# Side-chain substitutions in a minibinder against a bacterial DUF402 domain-containing protein

The site on this bacterial DUF402 domain-containing protein posed a problem of mixed chemistry. Its helices presented small and medium nonpolar side chains among many carboxylates and a few basic groups, so a binder had to cover hydrophobic surface while accommodating charges of both signs.

Target sequence: MKILEIKRHLNKPDESYLCDLFKRDSDYLVLKYVSEQPGRVASVTFEVGSTTYAYYRAGDGYVLWRMLGPAHDLRGYLFHICRDQVVGEDRVEYLDLLLDIWIDADGRLSILDRDEMEECATKGVLNEQDLVWIARQEQEIIKNRTQIISDFVSILGVSV

Starting 63-residue minibinder: MPSAREQLRALIRALRAANRRSGEDGWHGHHSRRNAEAIRERIRALWPQLIAEAEEEERRESQ

A model of the two together, with the target as the first chain:
């Protein structure tokens, strides 16, 4: 069962990925993706074969990824701050708002791409309302991350 | 007293102006790039106040 994941961008072409459906509920969708190319988040690299479980809920201001290495070792959790999140029967879509929050395997929190967000604001690509929205989502994630992650781990049926 | 939103708006305008000059070579380009970094630092320092304003507004609207 394949679901199309569509990541829309403010300043570059949209991306799409064909993902496996892991779990569907009336309120949320969880996808599984196995990386076909190497990548990096913060100081952590991901090899081909790395697995990501991704959580989507319509109207939420973030998408949450649990990222594993090829040996299924936890590498961290990535929050993508977004808007216009839509969860459909065969696709999910959202507009990426540039700011990411990374929580590594030790629970350390990092804010990513803030200077890129600032640059997009100077170009008018992010307006004042977007910046306020981003700030509200950042605060919610920082305040509630432990509970948000615990709930996601429970959905996945794994250890925190 | 300007709100965090008003201060952010002013800082974004200043950063845009500094960025336009940062592409120049020589003395003017160098100083404009230093100014842009200083403005970014001020935006980051303002960010907690922007969050606090957003929380206050949300609390009032939920009453």
């Amino acid at each position: 069962m394949k679901i199309l994941e569509i990541k829309r961008h403010l300043n570059k072409p949209d991306e799409s990925y064909l993902c496996d459906l892991f779990k569907r509920d009336s309120d949320y969708l969880v996808l599984k993706y196995v990386s076909e190319q190497p990548g990096r988040v913060a100081s952590v690299t991901f090899e081909v074969g790395s697995t990501t479980y991704a959580y989507y809920r319509a109207g939420d201001g973030y998408v949450l990824w649990r990222m594993l290495g090829p040996a299924h070792d936890l590498r961290g959790y990535l929050f993508h701050i977004c808007r216009d999140q839509v969860v459909g029967e065969d696709r999910v879509e959202y507009l990426d708002l540039l700011l990411d929050i990374w929580i590594d395997a030790d629970g350390r929190l990092s804010i990513l791409d803030r200077d890129e967000m600032e640059e997009c604001a100077t170009k008018g690509v992010l307006n004042e309302q977007d910046l306020v929205w981003i700030a509200r989502q950042e605060q919610e994630i920082i305040k509630n991350r432990t509970q948000i992650i615990s709930d996601f781990v429970s959905i996945l049926g794994v250890s925190v | 007293m300007p709100s965090a939103r008003e201060q952010l708006r002013a800082l974004i305008r200043a950063l845009r102006a500094a960025n336009r000059r940062s592409g120049e070579d020589g003395w003017h380009g160098h100083h404009s790039r230093r100014n842009a970094e200083a403005i970014r630092e001020r935006i980051r320092a303002l960010w907690p106040q922007l969050i606090a304003e957003a929380e206050e507004e949300e609390r009032r609207e939920s009453q």

All structures and effects on binding were computational predictions, not measurements. Helix 1 of the binder initially lay against target A121, T122, E128, L131 and V132, while helix 2 ran from target R114, M117 and E118 to A135, R136 and their neighbours. Each trial modified the baseline, meaning the best design up to that point.

## Trial 1: M1G/R5Y/N19R

The M1G/R5Y/N19R variant was expected to bind more weakly than the baseline. Binder R5 had rested against target E128 and V132, N19 had grazed target T122, and M1, in a loop, had made no lasting contact. The variant could not be placed reliably on the target, so its contacts offered no explanation.

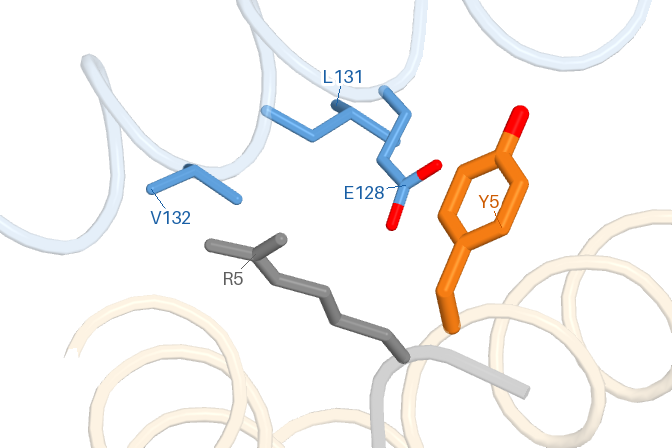
R5Y near target E128, L131 and V132, with the old side chain gray, the new one orange and target residues blue. Only one of the repeated predictions is pictured each time, with dashes for its possible hydrogen bonds; the text goes by what most predictions agree on, which may be fewer bonds.

## Trial 2: W47L/E58D

Modelled binding fell steeply after W47L/E58D. On binder helix 2, W47 had covered target M117 and A135 and hydrogen-bonded to E138, while E58 had formed a salt bridge with target R136. No dependable pose emerged. Leucine lacks the indole's breadth and NH donor, and aspartate has less reach than glutamate, so either change may have contributed.

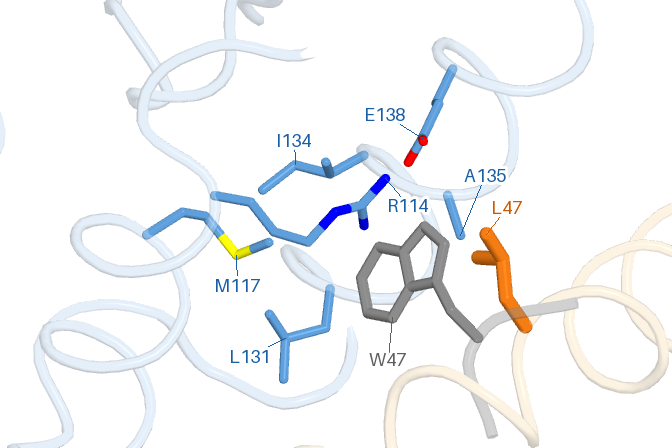
W47L among target M117, L131, A135 and E138.

## Trial 3: R16E/I51L

Weaker binding than the baseline was predicted for R16E/I51L. Binder R16 had lain against target T122 and hydrogen-bonded to its backbone, and I51 had contacted target A135 and Q139. Glutamate could not donate that bond, and leucine branches differently from isoleucine, but the variant's pose was too uncertain to test either explanation.

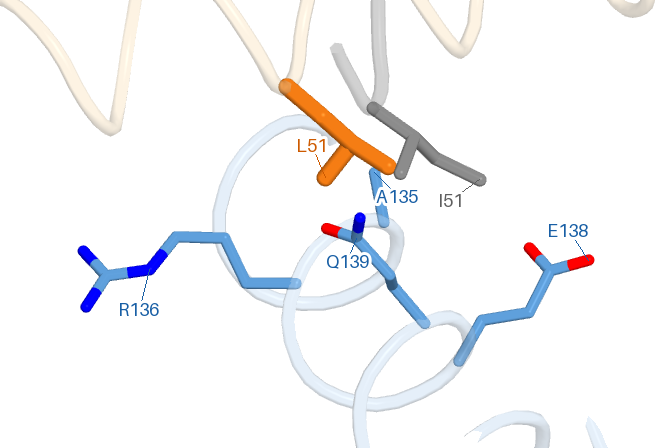
I51L beside target A135, R136 and Q139.

## Trial 4: I12Q/R16E/R44K

The computed consequence of I12Q/R16E/R44K was a large loss of binding. Binder I12 had touched target A121 and T122, with R16 a turn away at T122, and R44 had leaned on target R114 and paired with E118. The complex was not modelled convincingly. A polar amide in place of a hydrophobic contact, near a new negative charge, may have suited this surface poorly.

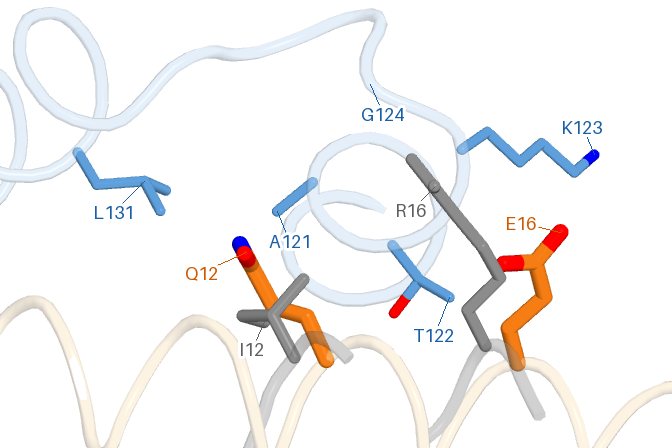
I12Q and R16E near target A121, T122 and K123.

## Trial 5: I12Y/E58K

Against the baseline, I12Y/E58K ranked far lower for predicted binding. Tyrosine added bulk where binder I12 had met target A121 and T122, and lysine reversed the charge that had paired with target R136. Crowding and repulsion were both plausible, although no trustworthy pose was available to show them.

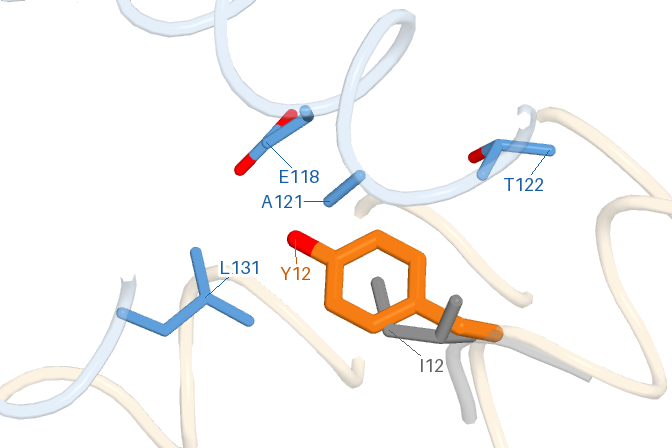
I12Y beside target E118, A121, T122 and L131.

## Trial 6: L8V/I51F

The L8V/I51F variant was expected to bind much more weakly than the baseline. Binder L8 had contacted target L131, and I51 had sat against target A135 and Q139. The variant's placement was uncertain. Both positions stayed hydrophobic, suggesting a problem of shape, with valine perhaps too short or phenylalanine too large.

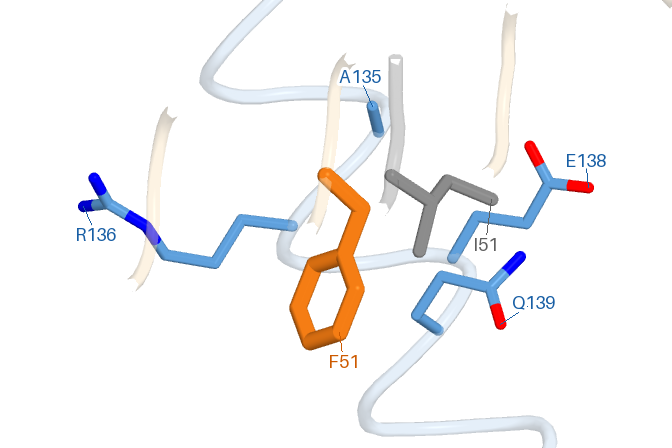
I51F next to target A135, R136, E138 and Q139.

## Trial 7: I12A/R16Q

In the model, binding dropped sharply after I12A/R16Q. Both binder residues had contacted target T122, and I12 had also reached A121. Shortening the two side chains may have left this patch poorly covered, but no reliable complex was obtained.

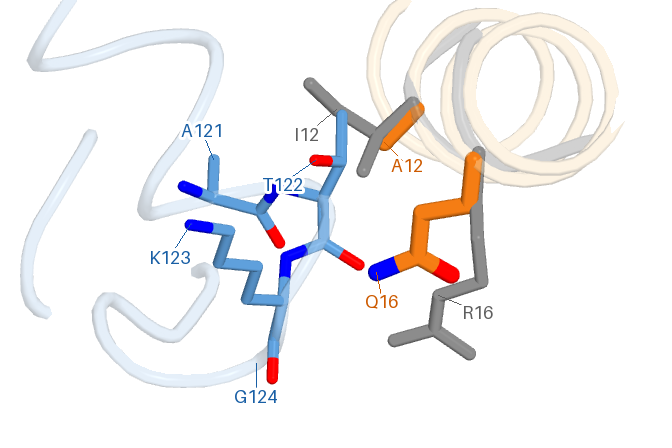
I12A and R16Q near target A121 and T122, with the variant superimposed on the earlier design's pose.

## Trial 8: R5M/R16L/E58V

Much weaker binding than the baseline was predicted for R5M/R16L/E58V. The new side chains could not reproduce the hydrogen bond from binder R16 to target T122 or the salt bridge from E58 to target R136. Methionine might have replaced R5 against target E128 and V132, but without a credible pose the effects could not be separated.

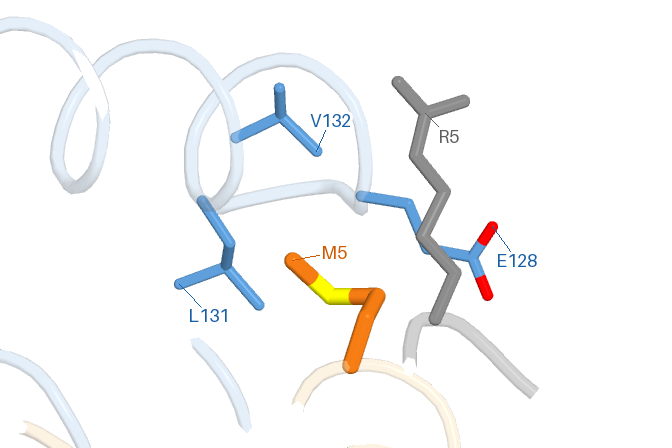
R5M near target E128, L131 and V132.

## Trial 9: I12F/R16I/L50F

For I12F/R16I/L50F, the computed result was a large loss of binding. Binder I12 and R16 had met target T122, while L50 had only brushed target L131, V132 and A135. The pose was again unresolved. The two added rings may have crowded the interface, and isoleucine could not keep the hydrogen bond made by R16.

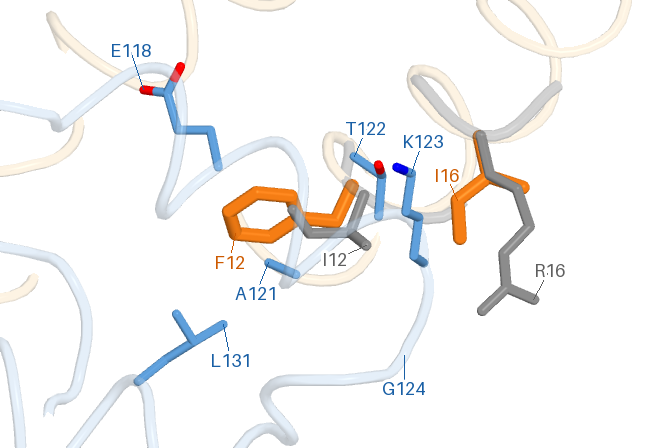
I12F and R16I near target E118, A121, T122 and L131.

## Trial 10: R5Y/I51V

The R5Y/I51V variant ranked above the baseline for predicted binding and replaced it. Binder Y5 kept the arginine's contacts with target E128 and V132, now using an aromatic side chain. V51 retained target A135 and Q139 and also touched R136, perhaps because the smaller residue let helix 2 settle closer. Neither substitution was isolated, but the return of R5Y showed that the loss in trial 1 had not ruled it out.

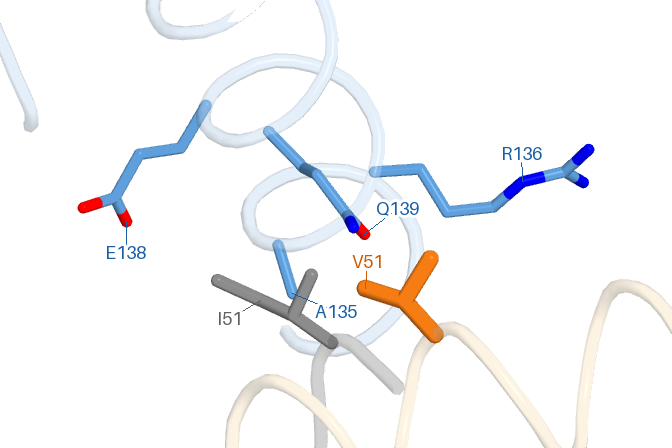
I51V against target A135, R136 and Q139.

## Trial 11: R9M/N19R/H28A

The R9M/N19R/H28A variant was expected to bind more tightly than the baseline, and all three substitutions were carried forward. Binder position 9 moved from target E128 to A121 and T122, surfaces suited to methionine's flexible, nonpolar chain. Position 19 exchanged a hydrogen bond to target E119 for a salt bridge with D115. Position 28 made no persistent contact before or after.

The pose also shifted. Binder Y5 gained target L131, I12 gained E118, and R16 gained a hydrogen bond to T122. Meanwhile, binder L8 left target L131, I12 left A121, and L15 left T122. The benefit may therefore have come from reseating helix 1 as a whole.

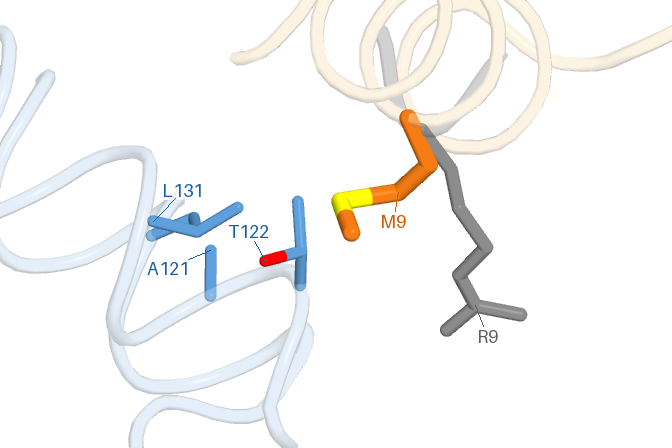
R9M near target A121, T122 and L131, with the old binder superimposed on the new pose.

## Trial 12: Y5N/W47A

Modelled binding declined steeply after Y5N/W47A. Binder Y5 had covered target E128 and L131, and W47 had covered M117 and A135. The variant had no dependable pose. Removing both rings probably sacrificed nonpolar contact on each helix.

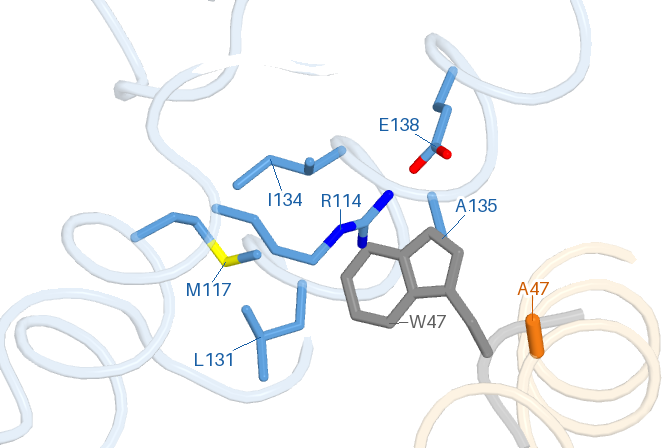
W47A near target M117, A135 and E138, with the variant overlaid on the earlier design's pose.

## Trial 13: I12N/W47I/V51T

Binding far below the baseline was predicted for I12N/W47I/V51T. Binder I12 had contacted target E118 and T122, W47 had contacted M117 and A135, and V51 had contacted A135 and R136. No convincing complex emerged. As with leucine and alanine, isoleucine at position 47 may have covered too little surface, though the polar groups at 12 and 51 could also have been responsible.

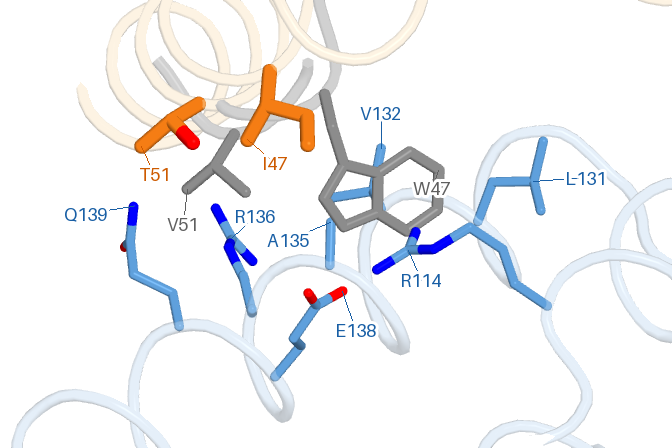
W47I and V51T near target A135, R136 and E138, with the variant placed on the earlier design's pose.

## Trial 14: R16H/R40E

The computed effect of R16H/R40E was a loss of binding. Binder R16 had touched and hydrogen-bonded to target T122, whereas H16 met only E119. Position 40, originally paired with target E118, had no regular contact in either the baseline or the variant. Leaving T122 may have been costly, as may adding negative charge near an acidic surface.

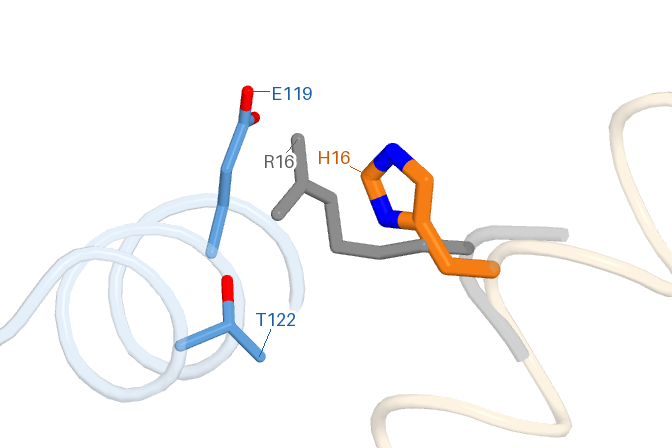
R16H beside target E119 and T122.

## Trial 15: V51I/E58R

Compared with the baseline, V51I/E58R ranked far lower for predicted binding. Binder I51 kept the valine's contacts with target A135 and R136. At position 58, however, the salt bridge with target R136 gave way to two positive charges in close proximity, and binder R44 also came near target R114. Repulsion was the likeliest explanation, although the extra bulk at 51 was not excluded.

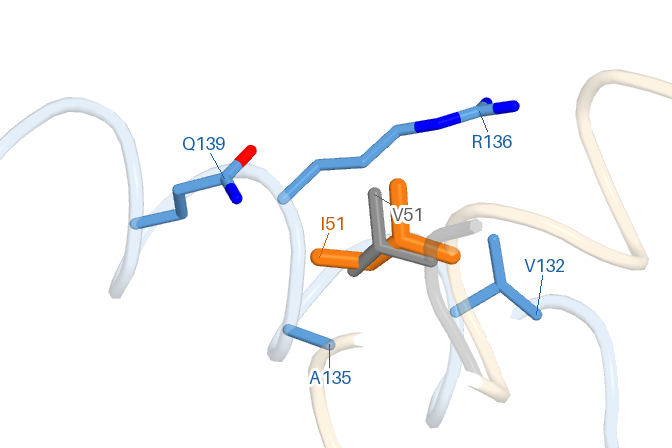
V51I against target V132, A135, R136 and Q139.

## Trial 16: R16V/E55D

The R16V/E55D variant was expected to bind more tightly than the baseline and was retained. Binder V16 gave up the hydrogen bond to target T122 but, unlike histidine, stayed against that residue while also contacting E119. D55 formed a salt bridge with target R136, which E55 had only skimmed, and binder I12 lost contact with T122. The new charge pair and the compact fit at 16 may both have helped; the arginine's hydrogen bond was evidently dispensable in this setting.

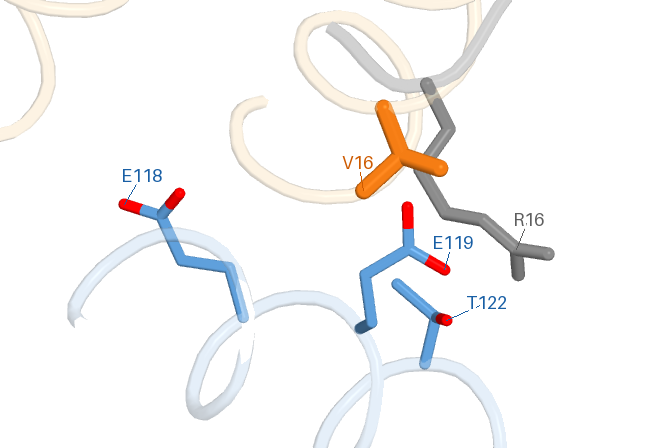
R16V near target E118, E119 and T122.

## The resulting design

The best design overall came from trial 16 and carried R5Y/R9M/R16V/N19R/H28A/I51V/E55D. It had a confidently modelled interface and was predicted to bind far better than the starting design.

Final sequence: MPSAYEQLMALIRALVAARRRSGEDGWAGHHSRRNAEAIRERIRALWPQLVAEADEEERRESQ

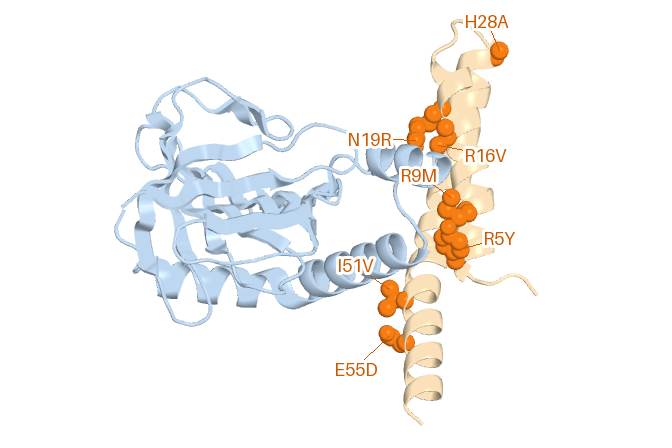
The final complex, with the target pale blue, the binder pale orange and side chains differing from the start shown as orange spheres.

## What the target wants from a binder

On binder helix 1, the predictions favored an aromatic residue at 5 against target E128 and L131, methionine at 9 against A121, isoleucine at 12 against E118, and compact valine at 16 against E119 and T122. Arginine at 19 complemented the acidic patch, pairing with target D115 and E118 and hydrogen-bonding to the D115 backbone.

On helix 2, they favored tryptophan at 47, covering target M117 and A135 and hydrogen-bonding to E138. Modest aliphatic residues followed, with L50 on target L131 and V132, V51 on A135 and R136, and A54 on V132. Carboxylates at 55 and 58 both paired with target R136. Binder R44 remained close to target R114, a like-charge contact left unresolved.

The predictions disfavored smaller side chains at 47, polar, aromatic or very small ones at 12, anything larger than valine at 51, and replacing glutamate at 58, with positive charge there facing target R136. Every trial combined substitutions, so these preferences were inferred from patterns across variants rather than established for single positions.